# Antibody Fv variants against POP5

The target is ribonuclease P/MRP protein subunit POP5 from Mesangiospermae.

Target sequence: MVFKNRYMVMEVFMNPNREQASGDSIIITQFNISNAIKDSIMVNFGECGLAASLGSFQVKYVNPITNVCIIRASREEHEKVWASITMVRSIGNFPVVFNLLDLSGTYKSNEIVTLVQEIYRLLKPPH

Starting Fv, numbered sequentially along each chain: VH: QVQLVQSGAEVKKPGASVKVSCKAFGYTDHPYIIHWVRQAPGQGLEWVGWIIPSKGSTNYAQKFQGRVTMTRDTSISTAYMELSRLRSDDTAVYYCARTKNGGPYIAIWGQGTMVTVSS VL: DIQMTQSPSSVSASVGDRVTIACRASESIDDFLNWYQQRPGKAPQLLIYAASNLQSGVPSRFSGSGSGTDFTLTINSLQPEDFATYYCQQAYDGPFTFGGGTKLEIK

Predicted starting complex, target first:
Amino acid sequence: MVFKNRYMVMEVFMNPNREQASGDSIIITQFNISNAIKDSIMVNFGECGLAASLGSFQVKYVNPITNVCIIRASREEHEKVWASITMVRSIGNFPVVFNLLDLSGTYKSNEIVTLVQEIYRLLKPPH
Amino acid sequence: QVQLVQSGAEVKKPGASVKVSCKAFGYTDHPYIIHWVRQAPGQGLEWVGWIIPSKGSTNYAQKFQGRVTMTRDTSISTAYMELSRLRSDDTAVYYCARTKNGGPYIAIWGQGTMVTVSS
Amino acid sequence: DIQMTQSPSSVSASVGDRVTIACRASESIDDFLNWYQQRPGKAPQLLIYAASNLQSGVPSRFSGSGSGTDFTLTINSLQPEDFATYYCQQAYDGPFTFGGGTKLEIK
């Protein structure tokens, strides 16, 4: 069986070297994740690269608690999209790094809750 | 089974401040997001802002910037919304609502807190 | 801010009718749209998330569809408990704005 899409489960790391007392903390949304990735595709692969990716590209899930998101791209475009994601340097004015946690050919909406719970448990500090 | 219980109704004069509390009952082993939503009498729902209690991060609708402060006390599972410089058009029921099972969607609502601003 | 426009503002219908409520976003929100039901004097309750997914415990007579800017909520075979006000909400970007509501009244 050949899956048409690839789902990239990504973790967003914020700059850990600075603690802000208040104010300008960023909370990730579908909008700012999607824009950051589209901008990176444009920078790295030009207008033609962005246009080729737009038909299949979607940020399917964003969790602002865990900083995990899930990005869909076609099988044909996913390597360009993945490369562009890893080249994102900031969201808004906040330095960030994206890290791939998992790559899958399938995505079922009824599994989001289980996935988030499992990822959260893995990200909890040890006792 | 998670429940959100809000503080009781408040009557305030213009220019005052109000602080509404929202206490979570029931066990959850996942962090959550608290949204604050208000509804003026006979009107629709209006999003005020949100807080992530485990992080303290907040984001407010531009309409309320400078007048609203959302805080929390994680030791008692309670979130707060404070609205200052009250006007008569702030008269509304204020709801807290939270996400369920670590997901991003609001599924659990408090009972609402009526705040009446009158001279 | 993303503006959400609901239509109609009210509808009268009978038990057993099929009712369709529309919601339009001022810009594309992909499928990040939620539907809520609010009975008089009660807090809202989530019906549908991500445009078309029924929340646990919601009857199958409710369905949602759409993507981009145009969305619909459909209630098939209206029941007495369905007379309420319905709100859409975009979950794409903050502020997470609501539609103006649609009041469903018994005819």

Nothing here is measured: both the structures and the effects on binding are computational predictions.

## Mutant 1

Two substitutions come together: heavy I to M at position 33, in CDR-H1, and light Y to M at position 92, in CDR-L3. Heavy I33 rests against target P64 and I65, while light Y92 lies against target Q30 and F31 and shares a backbone hydrogen bond with the latter.

Their predicted effect on binding is strongly detrimental, so the starting design remains the parent sequence. The mutant has no reliable bound model. Flexible methionines may be poor replacements for a branched side chain and a ring, but the loss cannot be assigned to either one.

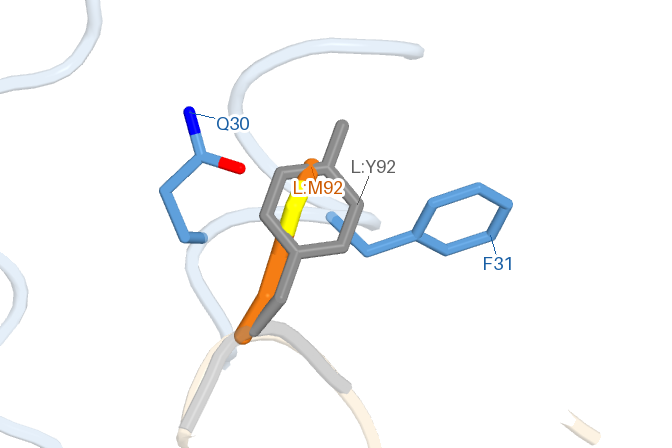
Light Y to M at position 92, overlaid on the parent pose, with the old side chain gray, the new one orange, and target Q30 and F31 blue. In every panel, a dashed line is a polar contact in that particular model; only those that persist from model to model count as bonds in the text.

## Mutant 2

The heavy chain takes K to W at position 55, in CDR-H2, and P to F at position 104, in CDR-H3. The lysine hydrogen-bonds to the backbone of target P64 and I65 and leans on I65; the proline meets target Y61.

Computed binding is much weaker, and the pair is dropped. No convincing complex emerges. Tryptophan may forfeit the lysine's hydrogen bonds, and phenylalanine may crowd or reshape CDR-H3, though their effects cannot be separated.

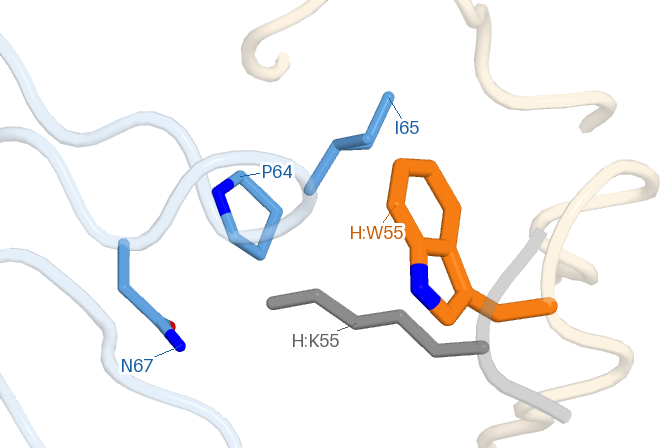
Heavy K to W at position 55, with target P64, I65 and N67.

## Mutant 3

The substitution is heavy T to N at position 99, a CDR-H3 residue with no persistent target contact.

What it produces is tighter predicted binding, and this mutant becomes the parent sequence. The asparagine makes no lasting contact either, so the contacts do not explain the gain. An indirect effect on loop conformation is possible.

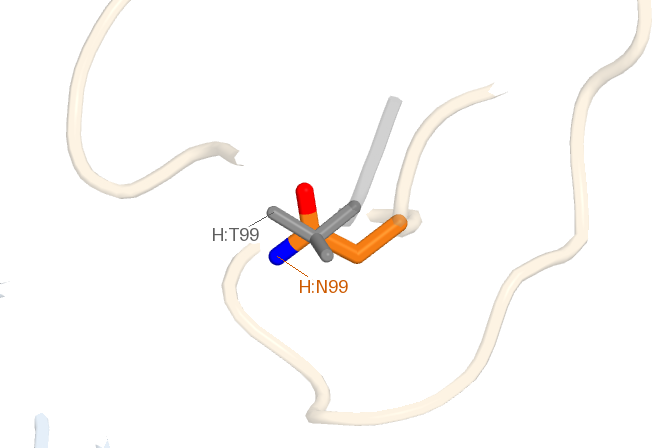
Heavy T to N at position 99, with no target residue near enough to draw.

## Mutant 4

The light chain takes Y to P at position 92. In the parent sequence, this tyrosine lies against target Q30 and F31, and its backbone hydrogen-bonds to theirs.

The modelled effect is severely unfavorable, and tyrosine stays. The Fv can no longer be placed with confidence. Proline lacks an amide hydrogen and restricts the main chain, so it probably disrupts the backbone pairing as well as removing the aromatic ring.

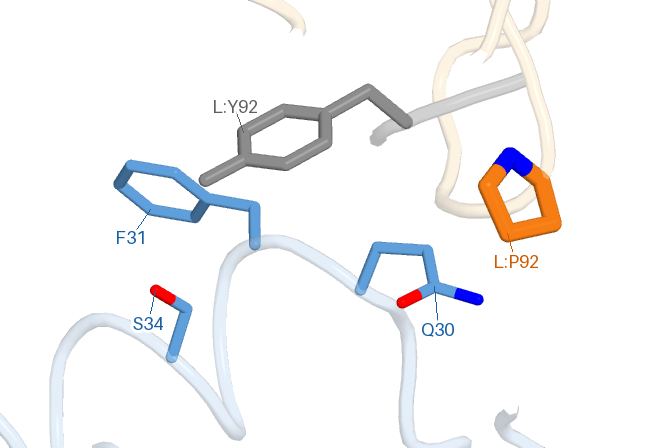
Light Y to P at position 92, overlaid on the parent pose beside target Q30, F31 and S34.

## Mutant 5

Light F to L at position 96 changes a CDR-L3 residue that only grazes target T29.

The calculation gives far weaker binding, so phenylalanine is retained. There is no dependable pose, and so faint a contact hardly accounts for the loss. This position commonly lies where the heavy and light domains meet, so the ring may support the binding loops from beneath.

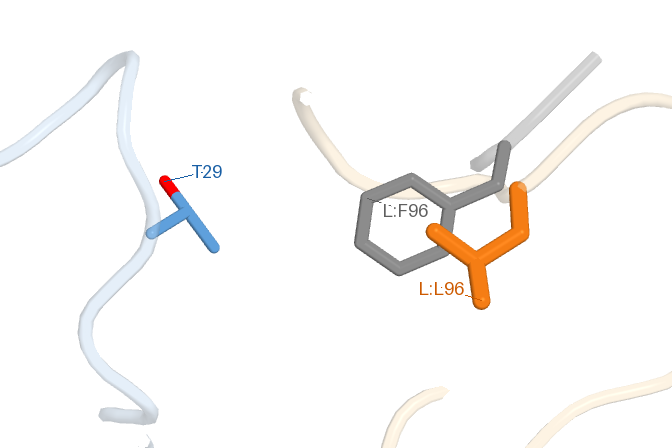
Light F to L at position 96, near target T29.

## Mutant 6

Also in CDR-L3 is light D to N at position 93. The aspartate hydrogen-bonds to target T29 and sits against target F31.

The substitution produces a large drop in predicted binding and is set aside. The bound arrangement becomes uncertain. Asparagine is nearly the same size, which suggests that the charge, or having two acceptor oxygens, matters here.

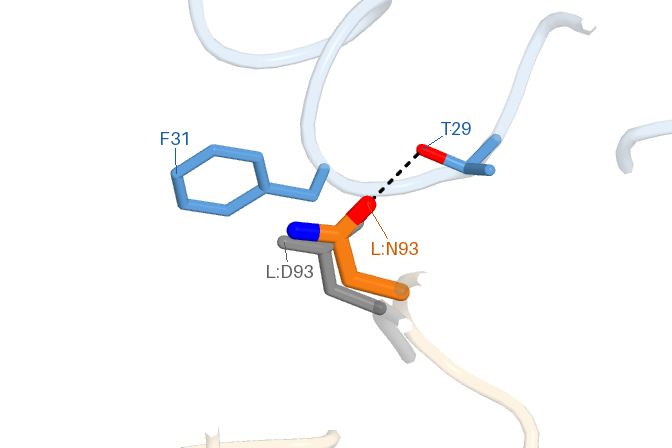
Light D to N at position 93, with target T29 and F31.

## Mutant 7

Light F to W at position 32 enlarges a CDR-L1 ring that rests on target Q30 and K60.

The predicted effect is detrimental, and the parent sequence stands. Tryptophan keeps both contacts and also reaches target Y61, so lost contacts are not the explanation. The larger indole may simply fit less comfortably.

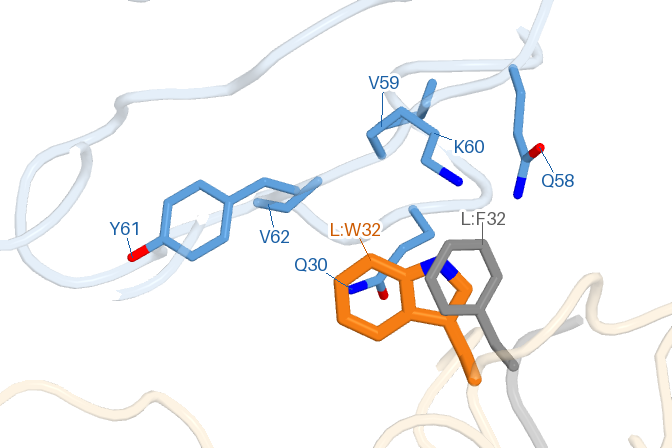
Light F to W at position 32, with target Q30 and the stretch from Q58 to V62.

## Mutant 8

Light D to G at position 93 removes the side chain that hydrogen-bonds to target T29 and touches target F31.

Computed binding is much weaker, and aspartate is kept. The model settles on no trustworthy complex. Glycine offers nothing to the threonine in place of the carboxylate, and it may also loosen the loop.

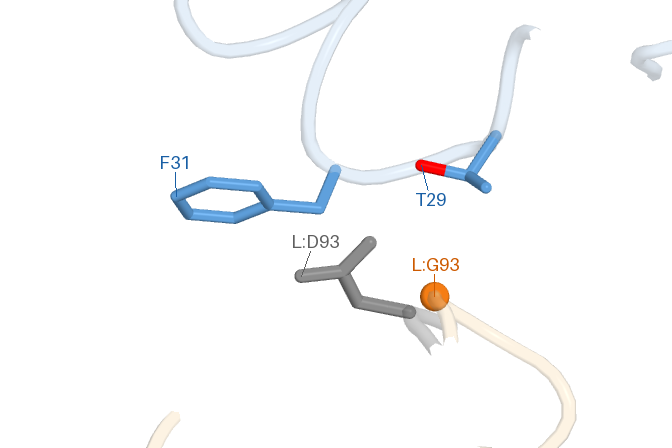
Light D to G at position 93, overlaid on the parent pose beside target T29 and F31.

## Mutant 9

Light F to N at position 96 puts a small polar residue in place of the ring that brushes target T29.

What follows is far weaker predicted binding, and the parent sequence is unchanged. As with leucine, no reliable pose results. Both a greasy and a polar replacement fare badly, which is consistent with a structural need for the ring's size and shape.

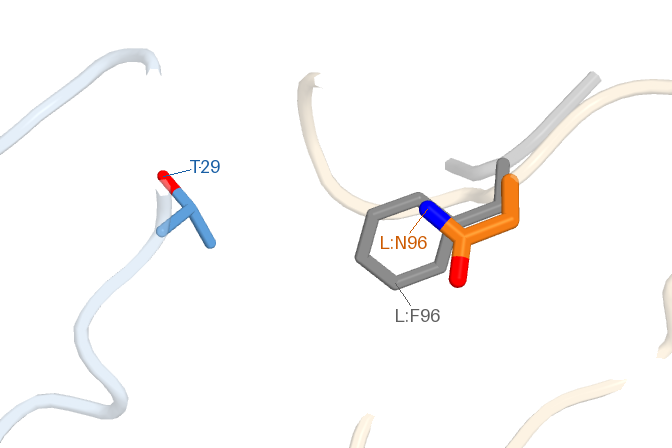
Light F to N at position 96, near target T29.

## Mutant 10

The heavy chain takes P to E at position 31, in CDR-H1, and T to A at position 58, in CDR-H2. The proline contacts target I65 and Y120, while the threonine just reaches target I27.

The predicted effect is favorable, and both substitutions enter the parent sequence. In this model heavy E31 only skims target I65, and heavy A58 remains marginally in touch with target I27, but neighboring heavy N59 now settles against I27. A small adjustment of either loop could be responsible, so neither substitution can take the credit alone.

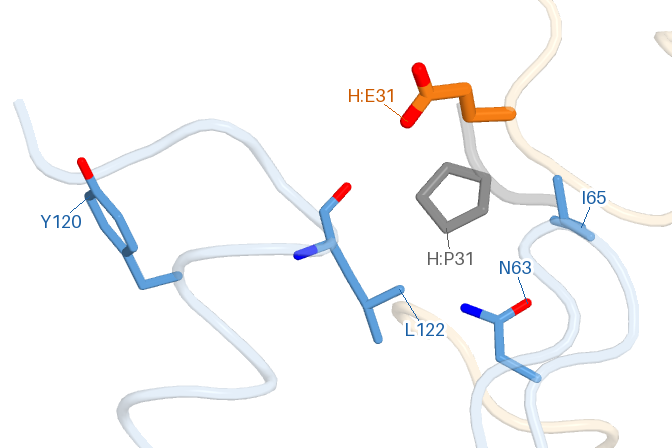
Heavy P to E at position 31, with target N63, I65, Y120 and L122.

## Mutant 11

Light D to L at position 30 replaces a CDR-L1 aspartate lying against target Q58.

The calculation returns much weaker binding, and leucine is not kept. With no secure placement of the Fv, the reason is tentative: a hydrophobic side chain may suit the polar glutamine poorly, or the aspartate may help shape its own loop.

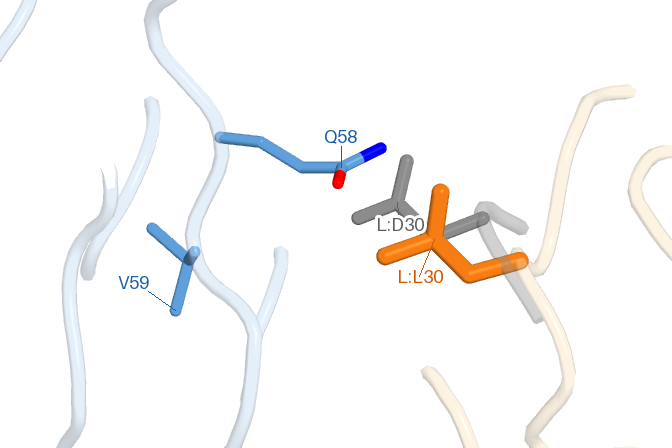
Light D to L at position 30, with target Q58 and V59.

## Mutant 12

Light D to E at position 93 adds a methylene to the acid that hydrogen-bonds to target T29 and rests on target F31.

This produces a steep fall in predicted binding, so aspartate again stays. No credible complex is obtained. Charge alone appears insufficient; taken with asparagine and glycine, the result suggests that the site needs a carboxylate at aspartate's reach.

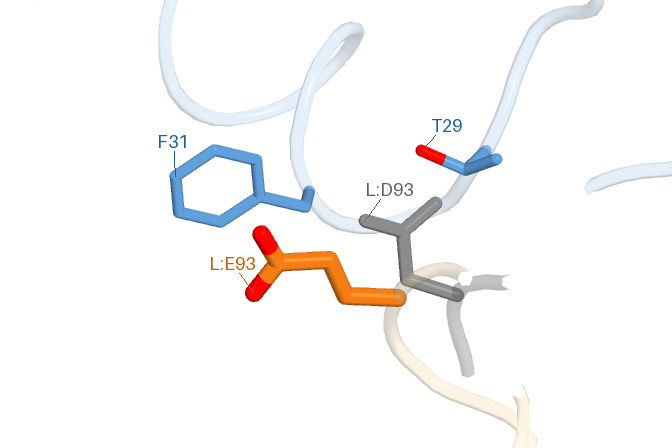
Light D to E at position 93, with target T29 and F31.

## Mutant 13

Heavy I to N at position 33 changes the residue that covers target P64 and I65.

The computed effect is strongly detrimental, and isoleucine remains. The mutant has no well-defined pose. A polar amide is probably a poor partner for these nonpolar side chains. The position is sensitive on its own, although that does not establish which methionine mattered in mutant 1.

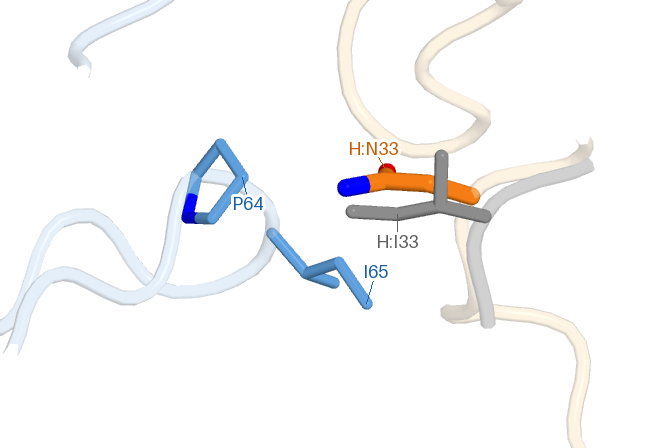
Heavy I to N at position 33, overlaid on the parent pose beside target P64 and I65.

## Mutant 14

Heavy E to D at position 31 shortens the glutamate that lightly touches target I65.

Computed binding is essentially unaltered, and the parent sequence keeps glutamate. Aspartate sits more fully against target I65, and heavy W50 picks up target T29, without a net benefit. This position seems tolerant of either length of acid.

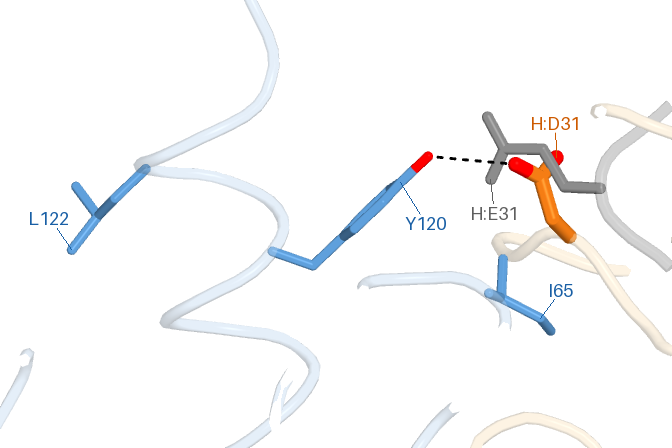
Heavy E to D at position 31, with target I65, Y120 and L122.

## Mutant 15

On the light chain, D to E at position 31 lengthens a CDR-L1 residue that makes only glancing contact with target Q58 and K60.

What this produces is tighter predicted binding, and the mutant becomes the parent sequence. Glutamate hydrogen-bonds to target Q58 and forms a salt bridge with target K60, so the extra methylene probably brings the carboxylate within range of both. Heavy W50 also gains target T29, but it did so in mutant 14 without improvement, making the polar contacts the likelier cause.

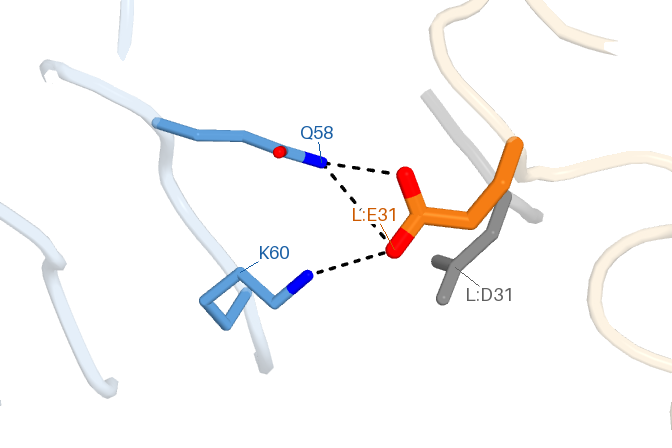
Light D to E at position 31, with target Q58 and K60.

## Mutant 16

Heavy Y to F at position 32 removes the hydroxyl from a CDR-H1 ring that scarcely meets target I65.

The predicted effect is severely detrimental, and tyrosine is retained. Phenylalanine makes the same faint contact, and heavy K55 even gains a hydrogen bond to target N67, so the contacts leave the loss unexplained. The hydroxyl may help organize the antibody's own loops.

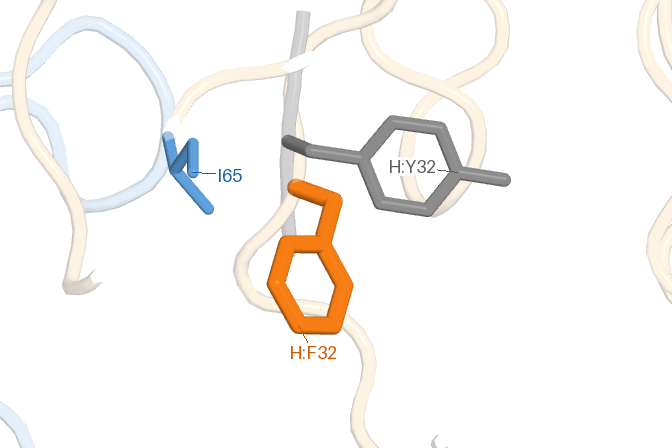
Heavy Y to F at position 32, beside target I65.

## The best design and what the target favors

Mutant 15 is the best design, with far better predicted binding than the start. It carries heavy P to E at position 31, T to A at position 58 and T to N at position 99, plus light D to E at position 31.

Final sequence: VH: QVQLVQSGAEVKKPGASVKVSCKAFGYTDHEYIIHWVRQAPGQGLEWVGWIIPSKGSANYAQKFQGRVTMTRDTSISTAYMELSRLRSDDTAVYYCARNKNGGPYIAIWGQGTMVTVSS VL: DIQMTQSPSSVSASVGDRVTIACRASESIDEFLNWYQQRPGKAPQLLIYAASNLQSGVPSRFSGSGSGTDFTLTINSLQPEDFATYYCQQAYDGPFTFGGGTKLEIK

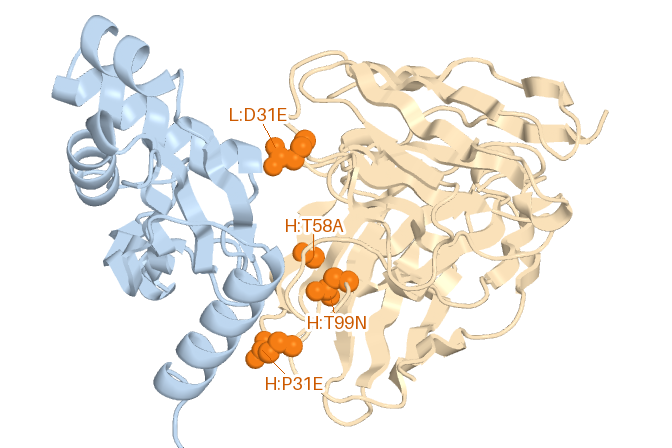
The final complex, with the target pale blue, the binder pale orange and the side chains that differ from the start as orange spheres.

On the heavy side, the predictions favor hydrophobic cover for target loop residues I27, P64 and I65, supplied chiefly by heavy I33, W50 and I52, with heavy S57 and N59 alongside. Heavy K55 adds hydrogen bonds to the target backbone. Either acid serves at heavy position 31, where glutamate contacts target I65 and hydrogen-bonds to target Y120 in the final model.

On the light side, they favor rings and acids of particular sizes. Light F32 lies on target Q30 and K60, and light Y92 provides packing and backbone pairing at target Q30 and F31. Light position 31 prefers the longer glutamate for target Q58 and K60, whereas light position 93 prefers the shorter aspartate for target T29.

The predictions argue against a polar amide at heavy position 33 and, in the light chain, leucine at 30, tryptophan at 32 or proline at 92. They also favor keeping heavy Y32, heavy N99 and light F96, which make little or no target contact but may hold the binding loops in shape.